Q: How does an antibody hold a surface where acidic and basic side chains lie among hydrophobic ones, spread over helices, strands and loops? That is the problem posed by this site on an ArsR family transcriptional regulator from Akkermansia.

The target sequence is: MNRSAEIRLAILRDLAHVPDGLLRRDTDIRCRVQLQIVPSPSRAEIEAELKELDALRLITGISNKVTGEMRWRITDAGQAELSNQ

The starting antibody Fv is: VH: QVQLVESGGGVVRPGRSLRLSCAASGFTFSDYGMNWVRQAPGKGLEWVAYIETGSKLIYYRDSVKGRFTISRDDSKNTLYLQMNSLRTEDTAVYYCAREVLKLSPKYDKEDYLDVWGLGTTVTVSS VL: DIVMTQSPLSLSVTPGEPASISCRSSQSLQISIGKSPLDWYLQKPGHSPQLLIYLLSKRFSGVPDRFSGSGSGTEYTLKISRVEAEDVGVYYCMQLFQRPDTFGQGTKLEIK

A: Comparing each edit with the baseline, the best design so far, shows what suits the site. All structures and binding changes here are a computational model's predictions rather than observations. Antibody residues carry H: or L: for the heavy or light chain, target residues have no prefix, and numbering runs sequentially along each chain.

Q: What does R to E at position L:99, in CDR-L3, do?

A: The arginine rests against A55, shares a backbone hydrogen bond with it, and lies near the positive R57. The edit is predicted to be very harmful. No reliable pose emerges, although an acid might seem a natural partner for R57. The arginine's fit probably matters more than that repulsion.

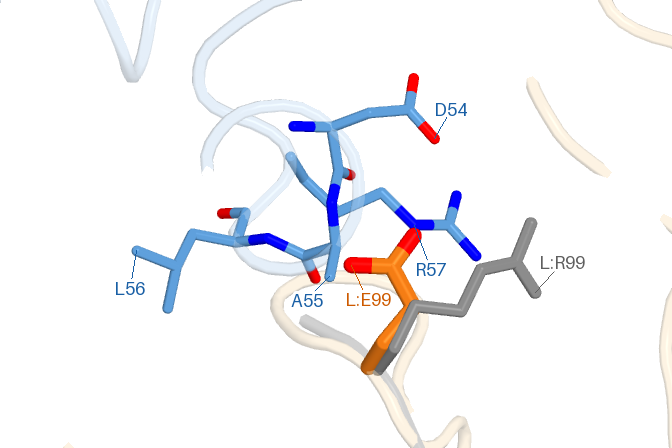
R to E at L:99 is overlaid on the earlier pose, with the old side chain gray, the new one orange, and target residues D54, A55, L56 and R57 blue. The close-ups each come from a single predicted structure, whose polar contacts are dashed; only those that persist from model to model count as bonds in the text.

Q: And R to Y at position L:99?

A: Replacing the same arginine against A55 is again predicted to be very harmful. The complex cannot be modelled with confidence. Since a neutral ring also fares badly, the position may need arginine's long, flexible shape.

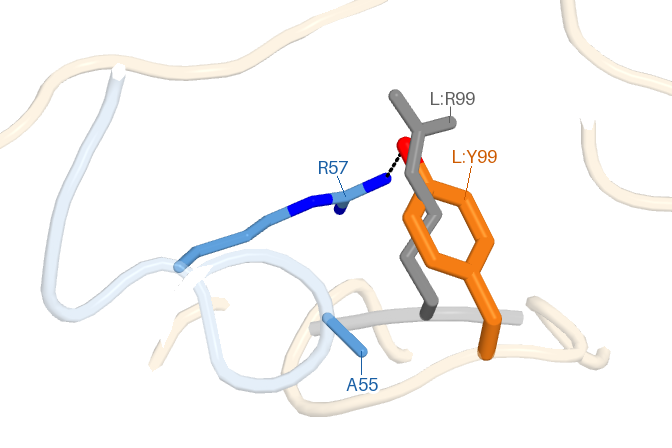
R to Y at L:99 is shown with target residues A55 and R57.

Q: What about S to D at position H:104, in CDR-H3?

A: The serine hydrogen bonds to R73 through its backbone. Aspartate is predicted to be harmful. Its placement is uncertain, so contacts cannot explain this, but the loop may poorly accommodate a larger, charged group here.

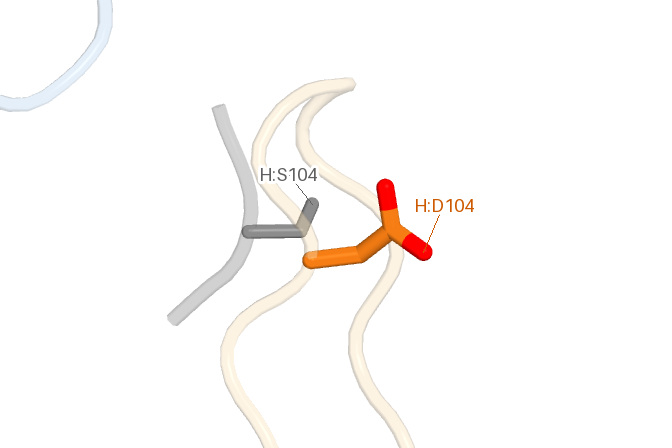
S to D at H:104 is shown, with no target residue close enough to draw.

Q: How does Y to N at position H:59, in CDR-H2, fare?

A: The tyrosine lies along K51, D54 and A55 on a target helix, hydrogen bonding to D54 and the backbones of K51 and A55. Losing it is predicted to be very harmful. There is no dependable pose, but asparagine is presumably too short to supply both the packing and the bonds.

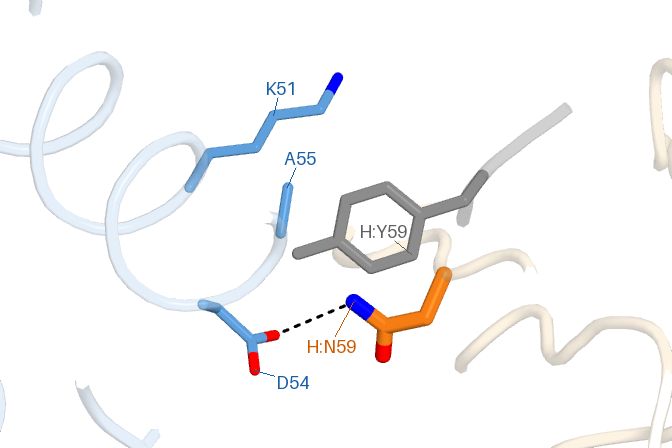
Y to N at H:59 appears beside target residues K51, D54 and A55.

Q: What happens with L to A at position H:103, in CDR-H3?

A: This leucine leans on R73. Trimming it is predicted to be harmless, with no real gain, so the baseline stays. Alanine only grazes T60, G61 and I62. Elsewhere H:P105 meets G21 and H:D108 forms a salt bridge with R73, while H:L57 leaves M70. These shifts may roughly cancel.

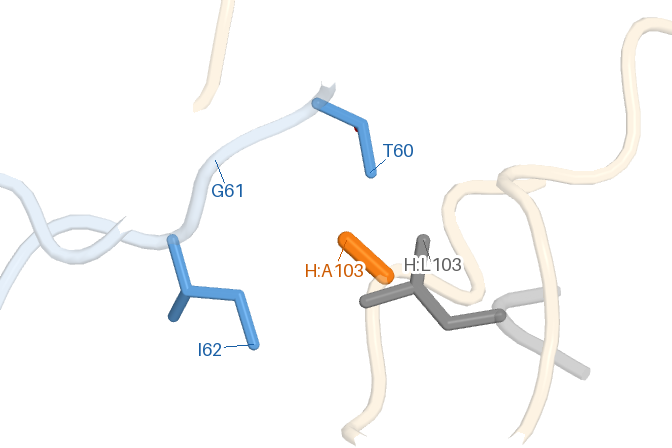
L to A at H:103 is shown near target residues T60, G61 and I62, with the old binder overlaid on the new pose.

Q: And K to V at position H:56, in CDR-H2?

A: The lysine stretches against G68 and M70. Valine is predicted to be very harmful, and yields no trustworthy pose. A short, branched side chain probably cannot cover the surface that lysine's long stem reaches.

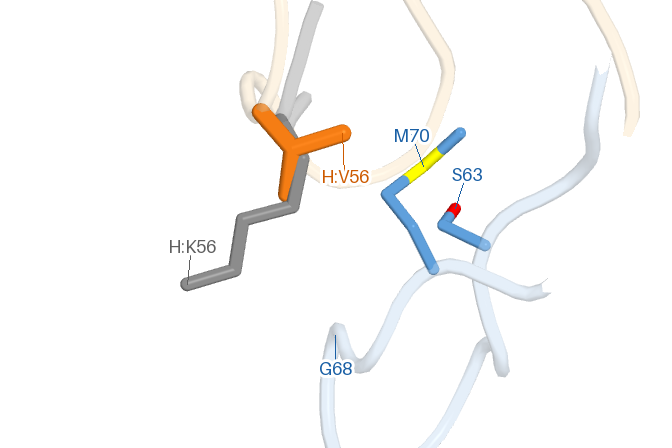
K to V at H:56 is drawn with target residues S63, G68 and M70.

Q: What of K to E at position H:109, in CDR-H3?

A: The lysine touches T60 and hydrogen bonds to it, close to the like-charged R57. Reversing its charge is predicted to be very harmful. The pose is unresolved. Glutamate might lose the hold on T60 or add too much negative charge where H:D111 and L:D101 already pair with R57.

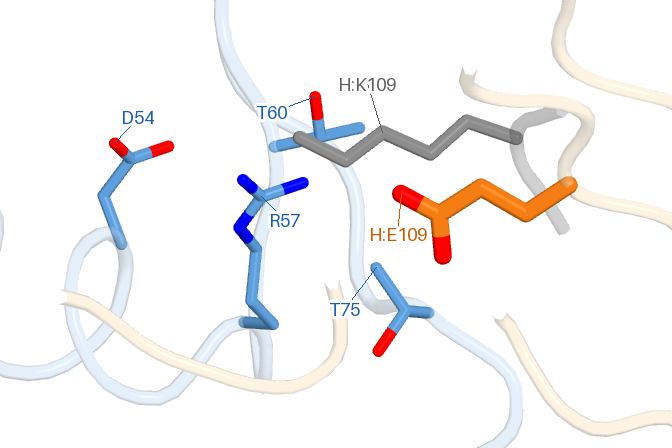
K to E at H:109 is overlaid on the earlier pose among target residues D54, R57, T60 and T75.

Q: What does S to G at position H:104 do?

A: The serine's contact is its backbone bond to R73. This edit is predicted to be very helpful, and it enters the baseline. Glycine keeps that bond, while H:E52 gains a hydrogen bond to S63, H:L57 reaches K51, and the H:K106 backbone bonds to D20. H:D108 stops packing against D76. Glycine's small size and backbone freedom may let the loop settle better, which also fits the aspartate result.

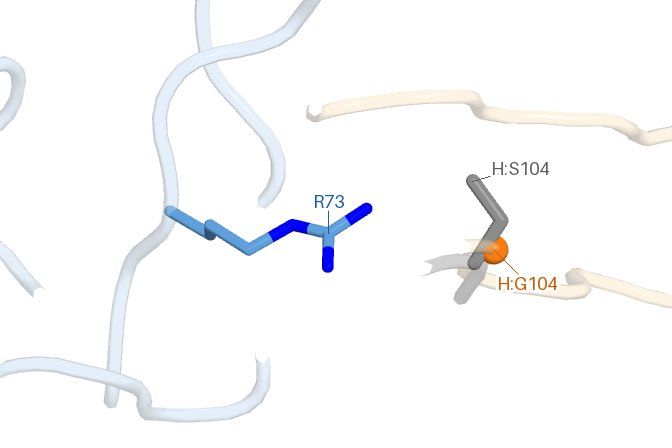
S to G at H:104 is shown with target residue R73.

Q: How about E to S at position H:52, in CDR-H2?

A: The glutamate now hydrogen bonds to S63. Serine is predicted to be helpful and is carried forward. It makes no lasting target contact, and H:K109 loses its bond to T60, so the contacts do not explain the gain. Perhaps partly burying the glutamate's charge costs more than its bond repays.

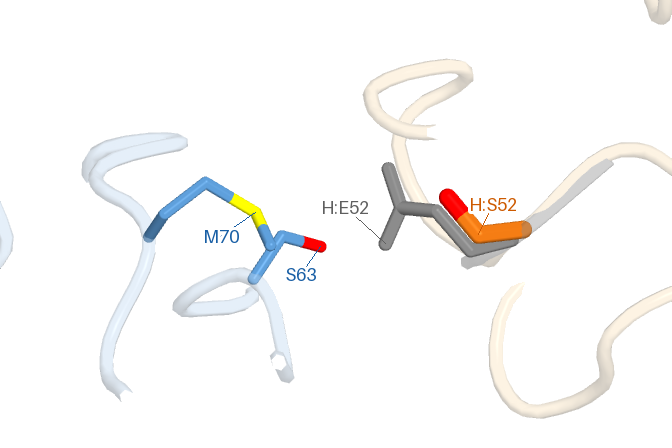
E to S at H:52 appears with target residues S63 and M70.

Q: And L to F at position H:57, in the same loop?

A: The leucine nestles among K51, D54, M70 and W72. The larger residue is predicted to be very harmful. Phenylalanine keeps all but M70. Although the H:K106 backbone gains a bond to R73, H:L101 comes off T60 and H:L103 leaves T60 and I62. The ring may wedge CDR-H3 away from that strand.

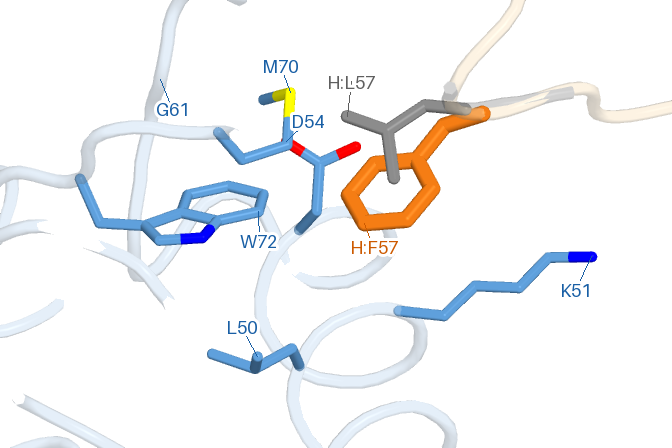
L to F at H:57 is drawn among target residues including K51, D54, M70 and W72.

Q: What follows from D to Y at position H:108, in CDR-H3?

A: In this baseline the aspartate bonds to R73 through its backbone and sits near the negative D76. Tyrosine is predicted to be harmless but no improvement, and is not kept. The backbone bond persists and the ring adds no contact, suggesting that this position works mainly through its main chain.

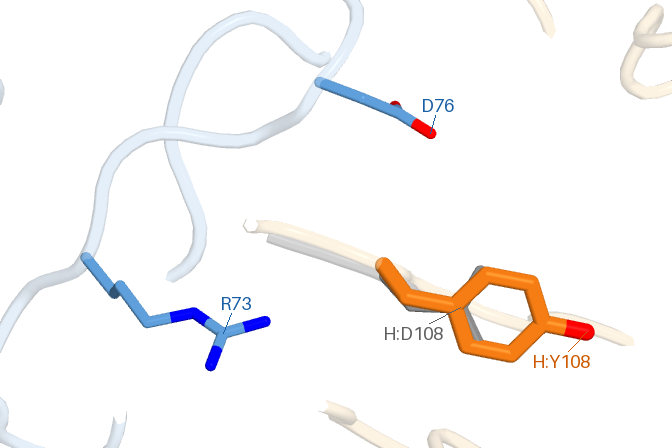
D to Y at H:108 is shown beside target residues R73 and D76.

Q: What about its neighbour, with Y to D at position H:107?

A: The tyrosine lies against I74, T75, D76 and Q79, hydrogen bonds to Q79, and pairs backbones with D76. The swap is predicted to be harmful. Aspartate makes only a backbone bond to R73. The links from H:L101 to T60, H:K106 to D20 and H:D108 to R73 disappear too, so the ring probably anchors much of the loop.

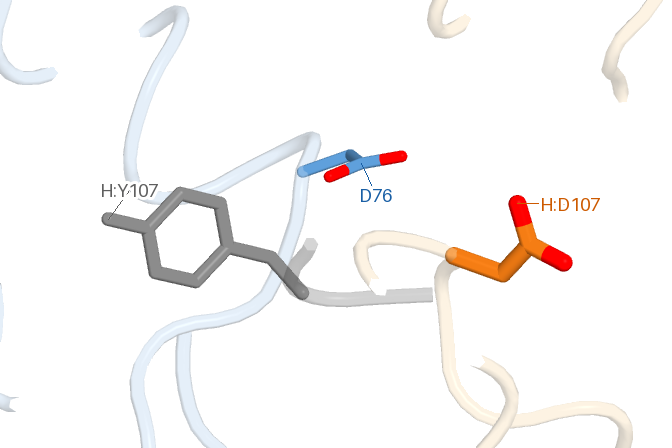
Y to D at H:107 is shown near target residue D76, with the old binder overlaid on the new pose.

Q: How does L to N at position H:103 compare?

A: The leucine now touches T60 and I62 as well as R73. Asparagine is predicted to be harmful. It retains only I62. H:E99 gains a salt bridge to R57 and L:L96 settles against that arginine, but H:K56 loses G68, H:L101 loses T60 and H:K106 loses D20. A polar amide may suit this spot poorly. The tolerated alanine is nonpolar, though that comparison uses an earlier baseline.

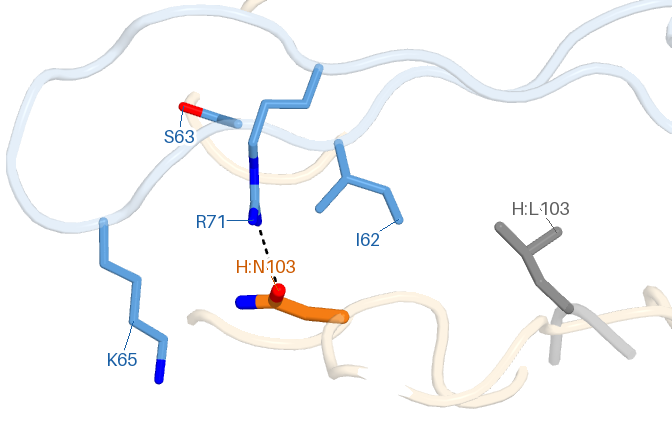
L to N at H:103 appears with target residues I62, S63, K65 and R71, with the old binder overlaid on the new pose.

Q: And Q to L at position L:98, in CDR-L3?

A: The glutamine rests on the target's L56. Leucine here is predicted to be harmful. It touches the same residue, so the contacts leave the loss unexplained.

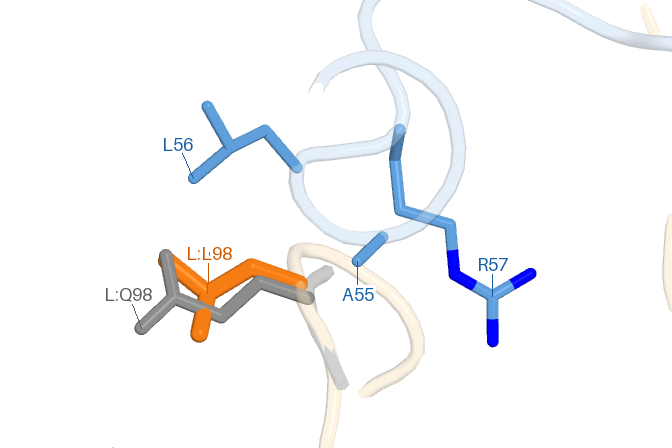
Q to L at L:98 is drawn with target residues A55, L56 and R57.

Q: What does Y to L at position H:59 do?

A: The tyrosine still lies against K51 and A55, bonding to their backbones and to D54. This replacement is predicted to be very harmful, and no convincing pose results. With both asparagine and leucine faring badly, the helix seems to need the reach of a ring together with its hydroxyl.

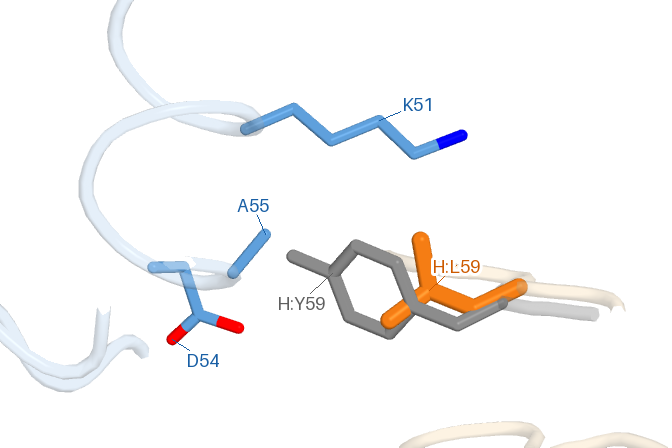
Y to L at H:59 is overlaid on the earlier pose beside target residues K51, D54 and A55.

Q: What about D to S at position H:108?

A: The aspartate has its backbone bond to R73 and its charge near D76. Serine is predicted to be helpful and joins the baseline. The R73 bond stays, H:Y107 gains packing and a backbone bond with D20, and H:K109 regains its bond to T60. Relief of repulsion may contribute, but tyrosine removes the charge without benefit, so small size probably matters too.

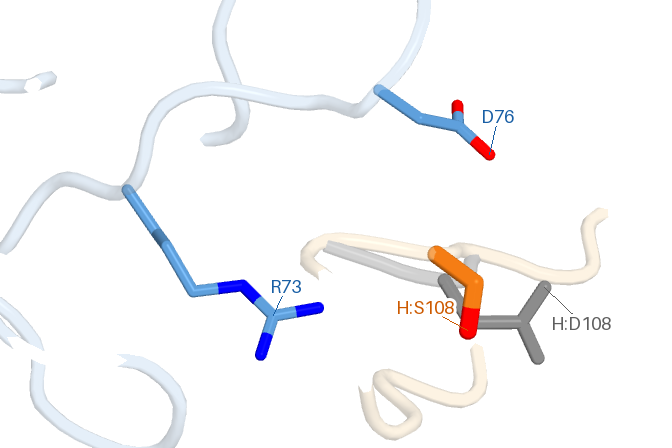
D to S at H:108 is shown with target residues R73 and D76.

Q: And L to V at position H:57?

A: The leucine fills the space among K51, D54, M70 and W72. Shortening it is predicted to be harmful. Valine merely brushes D54, M70 and W72, while H:L101 and H:L103 leave T60 and H:K109 loses its bond there. Taken with phenylalanine, this suggests a pocket sized for leucine.

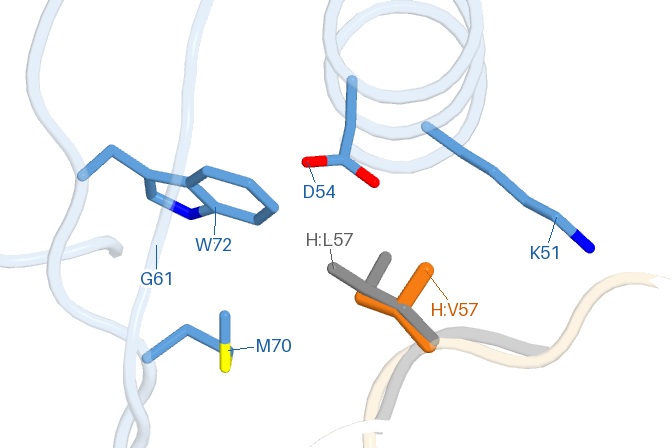
L to V at H:57 appears among target residues K51, D54, G61, M70 and W72.

Q: Which design comes out best overall?

A: It combines S to G at position H:104, E to S at position H:52 and D to S at position H:108, and is predicted to bind far better than the start, in a confidently modelled pose.

Its sequence is: VH: QVQLVESGGGVVRPGRSLRLSCAASGFTFSDYGMNWVRQAPGKGLEWVAYISTGSKLIYYRDSVKGRFTISRDDSKNTLYLQMNSLRTEDTAVYYCAREVLKLGPKYSKEDYLDVWGLGTTVTVSS VL: DIVMTQSPLSLSVTPGEPASISCRSSQSLQISIGKSPLDWYLQKPGHSPQLLIYLLSKRFSGVPDRFSGSGSGTEYTLKISRVEAEDVGVYYCMQLFQRPDTFGQGTKLEIK

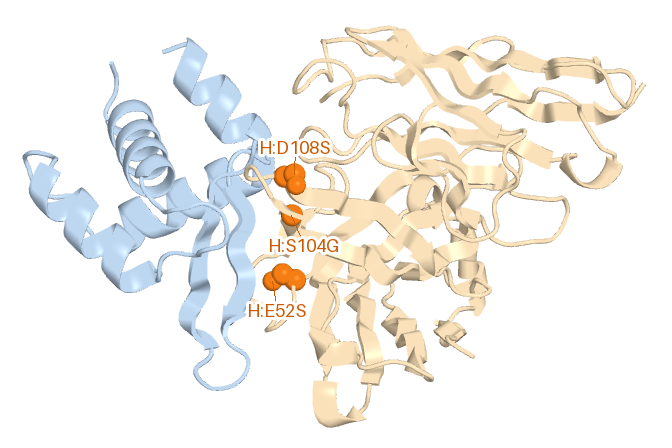
The whole final complex shows the target in pale blue and the binder in pale orange, with side chains that differ from the start as orange spheres.

Q: So what does this target want from a binder?

A: The predictions favor tyrosine at H:59 against the helix bearing K51 and A55, tyrosine at H:107 beside I74, T75 and Q79, leucine at H:57 against M70 and W72, and a nonpolar residue at H:103. They also favor keeping the long, basic side chains at H:56, H:109 and L:99. Modelled salt bridges, untested by these edits, join H:D31 to K65, L:K35 to D76, and both H:D111 and L:D101 to R57.

Around those anchors the predictions favor small, uncharged residues: glycine at H:104 and serine at H:108, whose backbones bond to R73, and serine at H:52. They argue against resizing H:L57, replacing either tyrosine, putting leucine at L:98 simply because it faces a leucine, or placing acids at H:109 and L:99 simply because R57 is near.